# Fitting a nanobody to holo-[acyl-carrier-protein] synthase

The target, holo-[acyl-carrier-protein] synthase: MKQYLGVDIIEISRIEKAIDRWGDAFLDRIFTPAEKEKYRNRPESLAARFAAKEAAVKALGCNEIIYRDIEIVADAGKRPEISLTGRAEVFARDLGIANLAVSLSHSRDYAVAVVSGFS

The starting nanobody: QVQLVESGGGLVQPGGSLRLSCAASGFTFSKYPMIWVRQAPGKGPEWIAYIYGTPLFTRDDSTKGRFTISRDNAKNTLYLQMTSLKPEDTALYYCARSSGPWMEVDYRGPGTQVTVSS

The predicted pose of the binder on its target:
């Protein structure tokens, strides 16, 4: 059994600056349409989800980053979950990882995410 | 070491055109996104366009439809084609290298002056 871990921390203002500068050009590179629709006015939530995607990349050890292939799904009152598609899904499968777990948190200025998986 | 050198600036009349070039060296040009930025006297930097594959432009529409960003990876050169130039386009124009997912600058050139005036 092998354990895979990733962690990332993001300044929320960095998300705000990227959106202010590039708008949908930035959002569409990083976030799925569902994430954009749900969180476009919640920079702390976008930052946490960006941190989760970065943490997932670190946990998988993948050099070919397609952030939209890593979606953070959260229904109201439910724990966030990671949904993998495309190259991220293939890479996780090749490592024998059936599932990635994620936890998110933020303060006023920072968002953090931890991602874990087992093979 | 990373070097970026812009050229093609100068004095042009309103309605005119200019093509700016940015010669890159000291890194594998094709592996990096590139950005054009301009800065007028007394103003902060204004981001114009970004290119890695498909060109992307800022949300600000002031240059939309008039400026085209392109690159030639075989020549290690970035271009900005400007048309229908206005006095408001007067600025120092510089190219920049970007890294990571943030569309941010890690290295920039010294810039080339563009002056649009009668």
């Amino acid at each position: 059994m092998k354990q895979y871990l990733g962690v990332d921390i993001i300044e929320i203002s960095r998300i705000e600056k990227a959106i202010d500068r590039w708008g949908d050009a930035f959002l569409d590179r990083i976030f799925t349409p569902a994430e954009k629709e749900k969180y476009r006015n919640r920079p702390e939530s976008l930052a946490a989800r960006f941190a989760a995607k970065e943490a997932a990349v670190k946990a998988l050890g993948c050099n070919e980053i397609i952030y939209r292939d890593i979606e953070i799904v959260a229904d109201a009152g439910k724990r966030p979950e990671i949904s993998l598609t495309g190259r991220a899904e293939v890479f996780a499968r090749d490592l024998g990882i059936a599932n990635l777990a994620v936890s998110l948190s933020h303060s006023r200025d920072y968002a953090v995410a931890v991602v874990s998986g087992f093979s | 070491q990373v070097q970026l050198v812009e050229s093609g600036g100068g004095l042009v009349q309103p309605g005119g055109s200019l093509r700016l070039s940015c010669a890159a060296s000291g890194f594998t040009f094709s592996k990096y996104p590139m950005i054009w930025v301009r800065q007028a006297p007394g103003k902060g930097p204004e981001w114009i366009a970004y290119i890695y594959g498909t060109p992307l432009f800022t949300r600000d529409d002031s240059t939309k439809g008039r400026f085209t960003i392109s690159r030639d990876n075989a020549k290690n050169t970035l271009y900005l084609q400007m048309t229908s130039l206005k006095p408001e386009d007067t600025a120092l124009y510089y190219c920049a290298r970007s890294s990571g997912p943030w569309m941010e600058v890690d290295y920039r050139g010294p810039g080339t002056q563009v002056t649009v005036s009668s």

The site is mostly helical. It offers nonpolar and aromatic side chains (I10, I15, W22, F26, F50 and Y67) alongside charged ones such as R14 and R29. The nanobody meets it with its CDR2 and CDR3 loops and framework residue W47. Numbering runs sequentially along each chain rather than following an antibody scheme.

Every structure here is a computed model, and every binding outcome is a prediction rather than a measurement. Each mutant is compared with the parent sequence, meaning the best design so far.

## CDR3 and the target's W22

Problem: Binder M103 rests against target W22, F26 and R29, and its backbone hydrogen-bonds to W22. Suppose someone changes M to W at position 103. Is that an upgrade for binding?

Solution: No, the prediction is more of a wash, so M103 stays. The nanobody sits differently, with W103 keeping the backbone bond and touching target R14, A18, F26 and F50. The larger ring seems to trade one set of contacts for a comparable one.

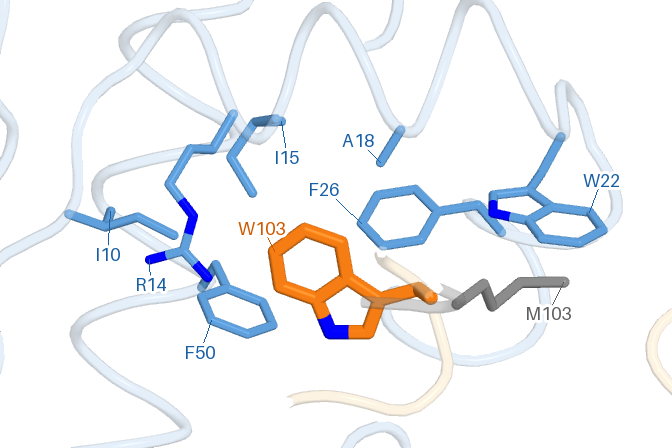
M to W at position 103, with the old side chain gray, the new one orange, and target residues including R14, W22 and F26 blue. Throughout, dashed lines are the polar contacts of just the one model drawn; the text follows the consensus of the predictions, so the two can differ.

Problem: Binder S98 has no lasting contact with the target. Does S to I at position 98 improve binding?

Solution: Yes, a predicted improvement, and I98 joins the parent sequence. It only grazes target W22 and R29, but other contacts shift. Binder W47 now hydrogen-bonds to the backbone of target R21, and binder Y50 leaves target W22 and R29 for A25. The backbone of binder G100 also bonds to R29. The branched side chain may help by reseating the loops.

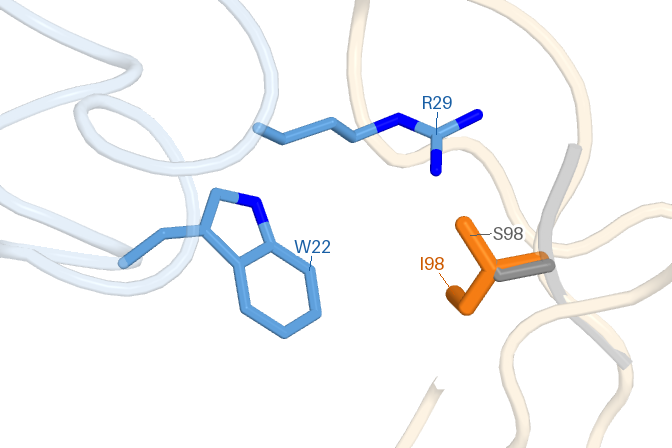
S to I at position 98 beside target W22 and R29, with the old binder overlaid on the new pose.

## CDR2 and the target's aspartates

Problem: Binder F57 lies against target D24, A25 and D28. Does F to Y at position 57 weaken or strengthen binding?

Solution: It weakens predicted binding, so F57 stays. Y57 keeps no regular contact with the target. In this parent sequence, the loop may be unable to place the added hydroxyl near a partner.

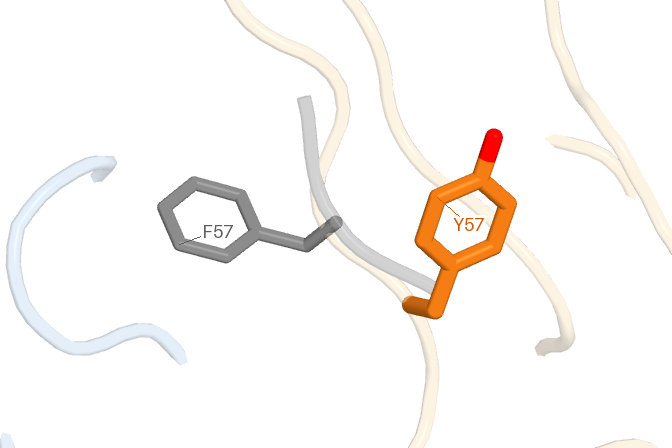
F to Y at position 57, with the old binder overlaid on the new pose and no target residue near enough to draw.

## CDR3 around the target's R14

Problem: Binder E104 forms a salt bridge with target R14 in the starting design, but has no stable partner in the parent sequence. Would changing E to N at position 104 be an upgrade?

Solution: Yes, a computed upgrade, and N104 is carried forward. It has no stable partner either, so contacts do not explain the gain. Shedding an unpaired charge near the interface is one possible reason.

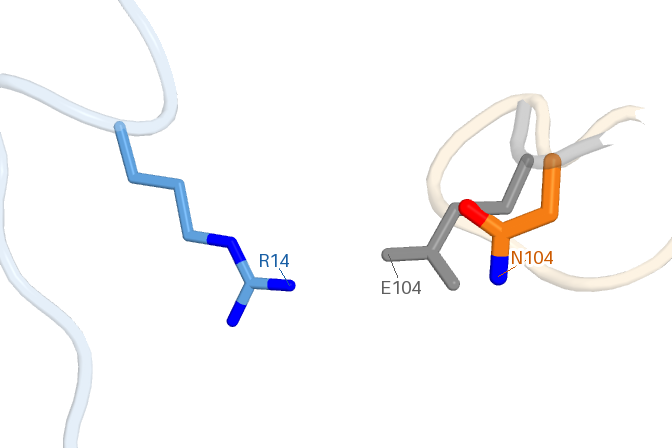
E to N at position 104, near target R14.

Problem: Binder W102 nestles among target I10, R14, I15, A18, F26 and F50. Is W to L at position 102 an improvement?

Solution: No, a large predicted regression, and W102 stays. Leucine reaches only target R14, F26 and F50, while binder L56 loses touch with target D24. Leucine is hydrophobic, but probably too small to fill this pocket.

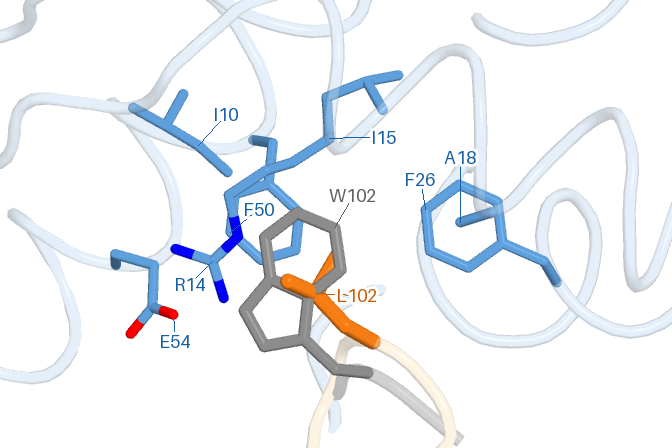
W to L at position 102, among target residues including I10, I15, F26 and F50.

## CDR2 and the target's backbone

Problem: Binder R59 hydrogen-bonds to the backbone of target I19 and D20 and leans on D20. Does R to L at position 59 weaken or strengthen binding?

Solution: It weakens predicted binding sharply and is dropped. The modelled complex has no reliable arrangement, so new contacts cannot be read. A leucine side chain cannot donate hydrogen bonds, which may account for part of the loss.

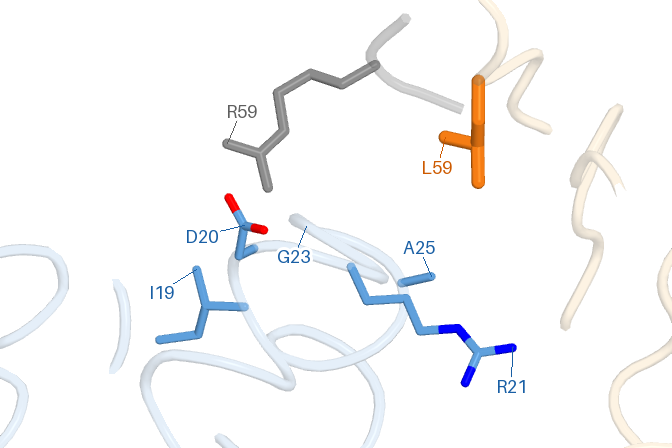
R to L at position 59, overlaid on the earlier pose near target I19, D20 and R21.

Problem: Suppose the same arginine, with its bonds to target I19 and D20, gets a polar replacement: R to N at position 59. Is that an upgrade?

Solution: No, a predicted downgrade, so R59 remains. N59 makes no sustained target contact. Asparagine can donate hydrogen bonds, so the two replacements together suggest that arginine's reach or charge matters here.

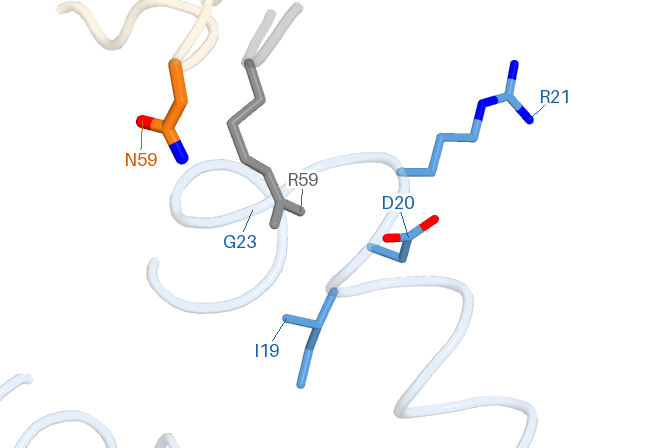
R to N at position 59, near target I19, D20 and R21.

## CDR3 along the target's R29

Problem: Binder M103 now sits against target W22, A25, F26 and R29. Does M to Y at position 103 represent an improvement?

Solution: No, a severe computed regression, and M103 is kept. The mutant finds no dependable placement on the target. Flexible methionine may fit where a rigid phenol cannot. Size alone is an unlikely explanation, since tryptophan is tolerated in the starting design, in a different pose.

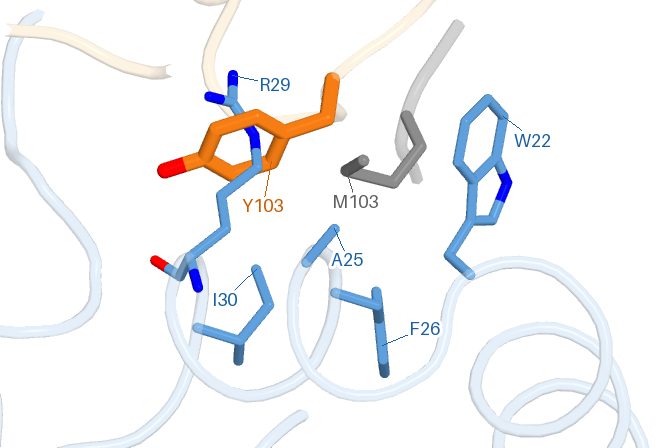
M to Y at position 103, overlaid on the earlier pose beside target W22, A25, F26 and R29.

Problem: Binder S99 just brushes target R29. Does S to G at position 99 weaken or strengthen binding?

Solution: It greatly weakens modelled binding, so S99 stays. Glycine brushes R29 too, leaving the loss unexplained by contacts. Its extra backbone freedom may make the loop's shape harder to hold.

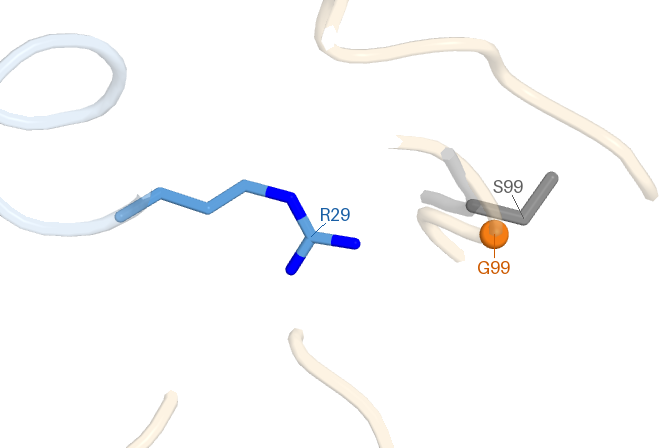
S to G at position 99, beside target R29.

## CDR2 near the target's D24 and A25

Problem: Binder L56 presses against target D24 and A25. Suppose someone changes L to R at position 56. Is that an upgrade?

Solution: No, a steep predicted downgrade, and L56 is retained. Despite the target's nearby aspartates, arginine finds no lasting partner. The change apparently gives up close packing without earning a salt bridge.

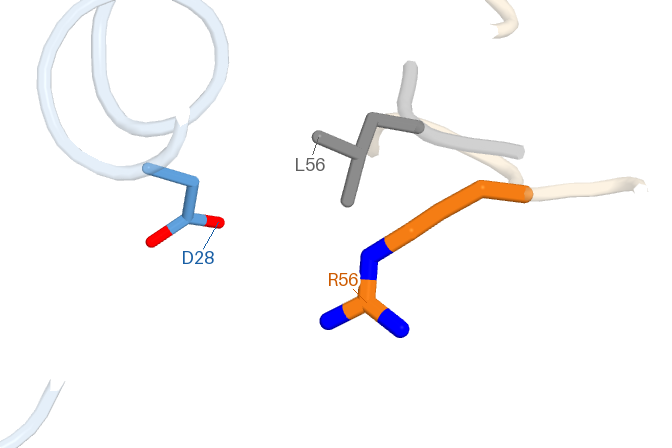
L to R at position 56 near target D28, with the old binder overlaid on the new pose.

Problem: Binder T58 makes no consistent target contact in the parent sequence. Does T to F at position 58 improve binding?

Solution: Yes, a predicted improvement, and F58 enters the parent sequence. It does not engage the target itself. Instead, binder F57 settles back onto target D24, A25 and D28, while binder L56 lets go of D24 and A25. The benefit probably comes from repositioning CDR2.

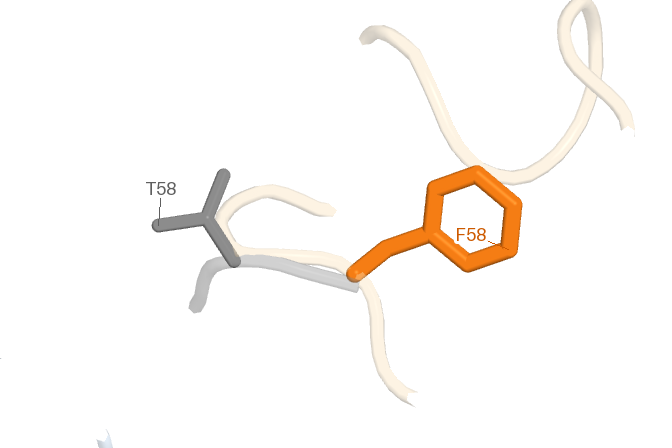
T to F at position 58, with the old binder overlaid on the new pose and no target residue near enough to draw.

## The pocket by the target's F26 and F50

Problem: Binder W102 still touches target I10, R14, I15, A18, F26 and F50. Does W to Y at position 102 weaken or strengthen binding?

Solution: It weakens computed binding by a wide margin, so W102 stays. Tyrosine holds target I10, R14 and F50 but loses I15, A18 and F26. Its single ring likely covers too little of the pocket, and its hydroxyl may suit the nonpolar lining poorly.

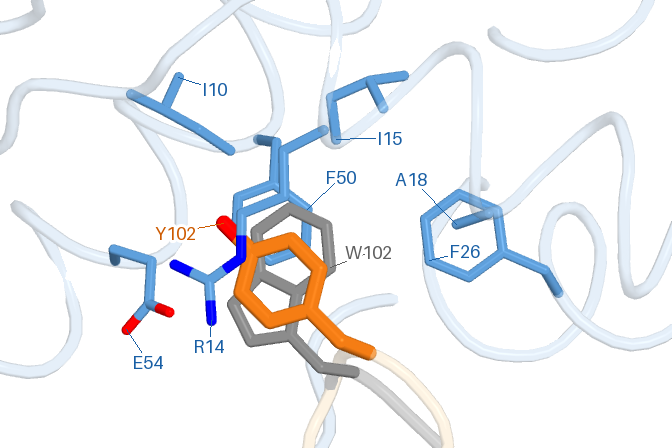
W to Y at position 102, among target residues including I10, R14, F26 and F50.

## CDR2 beside the target's D28

Problem: With F58 next door, binder F57 rests on target D24, A25 and D28. Would F to Y at position 57 be an upgrade in this setting?

Solution: Yes, a predicted upgrade, and Y57 is carried forward. It keeps those contacts and adds a hydrogen bond to target D28, a natural partner for a hydroxyl. The same change fares worse before N104 and F58 are present, which suggests that one or both help position the ring.

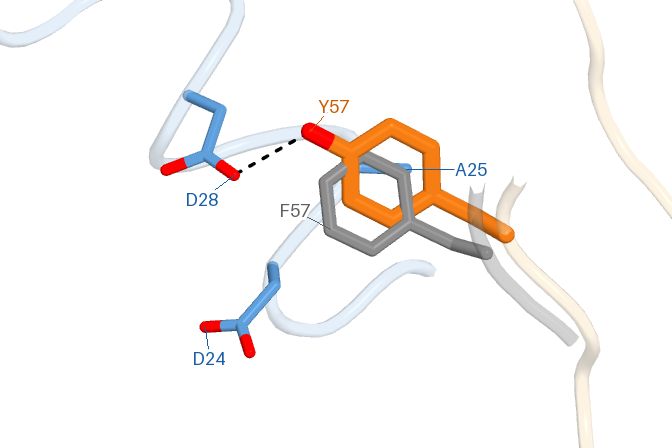
F to Y at position 57, beside target D24, A25 and D28.

## CDR1 and a target loop

Problem: Binder K31 forms a salt bridge with target E64. Is K to S at position 31 an improvement?

Solution: No, predicted binding is neither better nor worse, and K31 stays. Serine loses the bridge and gains no stable contact. The charge pair may contribute little, as is common where water competes for both partners.

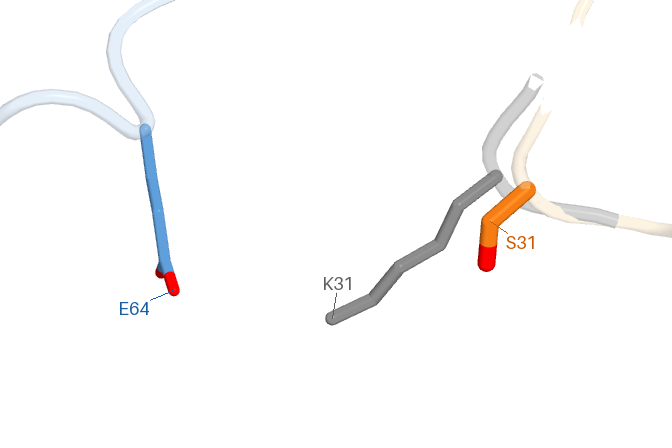
K to S at position 31, near target E64.

## CDR3 and the pocket lining

Problem: Binder W102 spans target I10, R14, I15, A18, F26 and F50. Does W to S at position 102 weaken or strengthen binding?

Solution: It weakens predicted binding heavily and is discarded. Serine only skims target R14, W22, F26 and F50. Binder V105 gains contact with target W22, but that apparently cannot make up for a largely vacant pocket.

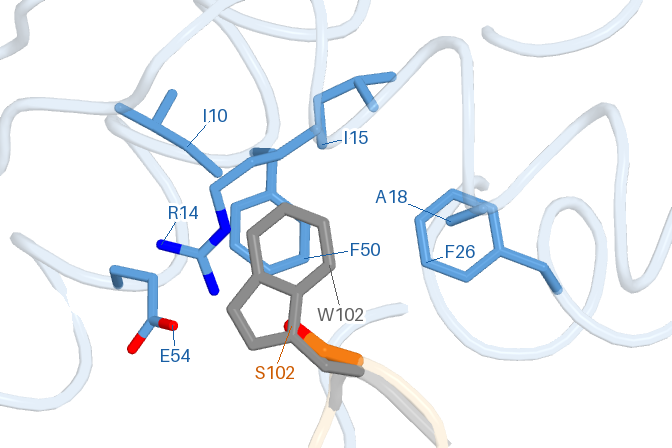
W to S at position 102, among target residues including R14, F26 and F50.

Problem: Suppose someone changes W to Y at position 102 now that the binder carries Y57, with the tryptophan making the same pocket contacts. Is that an upgrade?

Solution: No, again a large predicted downgrade, and W102 remains. Tyrosine once more reaches only target I10, R14 and F50. The altered CDR2 seems to do nothing for its fit.

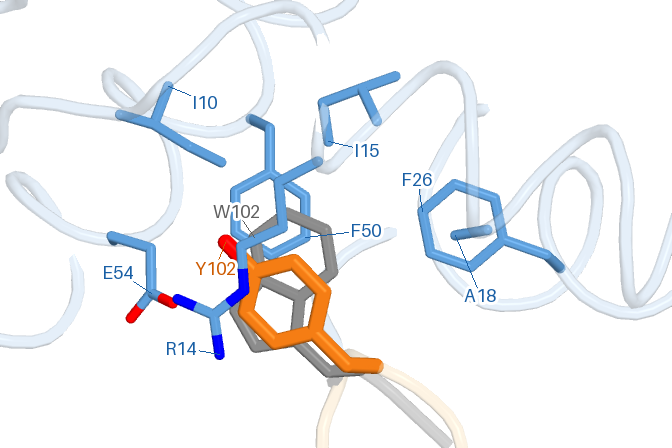
W to Y at position 102, with target residues including I10, I15, A18 and F26.

## The whole interface

The best design overall combines S to I at position 98, E to N at position 104, T to F at position 58 and F to Y at position 57. It is predicted to bind far better than the starting nanobody.

Its sequence: QVQLVESGGGLVQPGGSLRLSCAASGFTFSKYPMIWVRQAPGKGPEWIAYIYGTPLYFRDDSTKGRFTISRDNAKNTLYLQMTSLKPEDTALYYCARISGPWMNVDYRGPGTQVTVSS

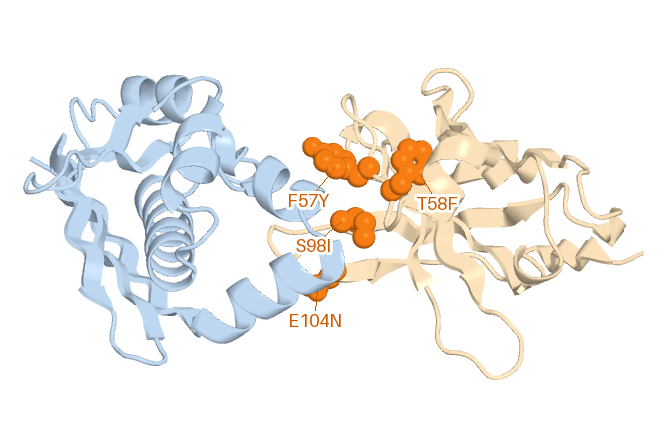
The final complex, with the target pale blue, the binder pale orange and side chains that differ from the start as orange spheres.

Above all, the predictions favor tryptophan at binder position 102, filling the pocket formed by target I10, R14, I15, A18, F26 and F50. Beside it, flexible, nonpolar M103 covers target W22, A25, F26 and R29. Binder I35, W47 and I98 also gather around target W22, while binder P101 meets target F50 and Y67, and the backbone of binder G100 bonds to target R29.

In CDR2, they favor a ring at position 57 that can hydrogen-bond to target D28, though tyrosine helps only in the parent sequence carrying F58 and N104. That aromatic at 58 and neutral amide at 104 appear to act indirectly. Leucine at 56 and arginine at 59 are preferred over the replacements tried, whereas position 31 accepts lysine or serine.

The predictions argue against a smaller side chain at binder position 102, tyrosine at 103, glycine at 99 and arginine at 56. They also suggest judging each change within its own parent sequence, because a residue that scarcely meets the target can still alter how its neighbours do.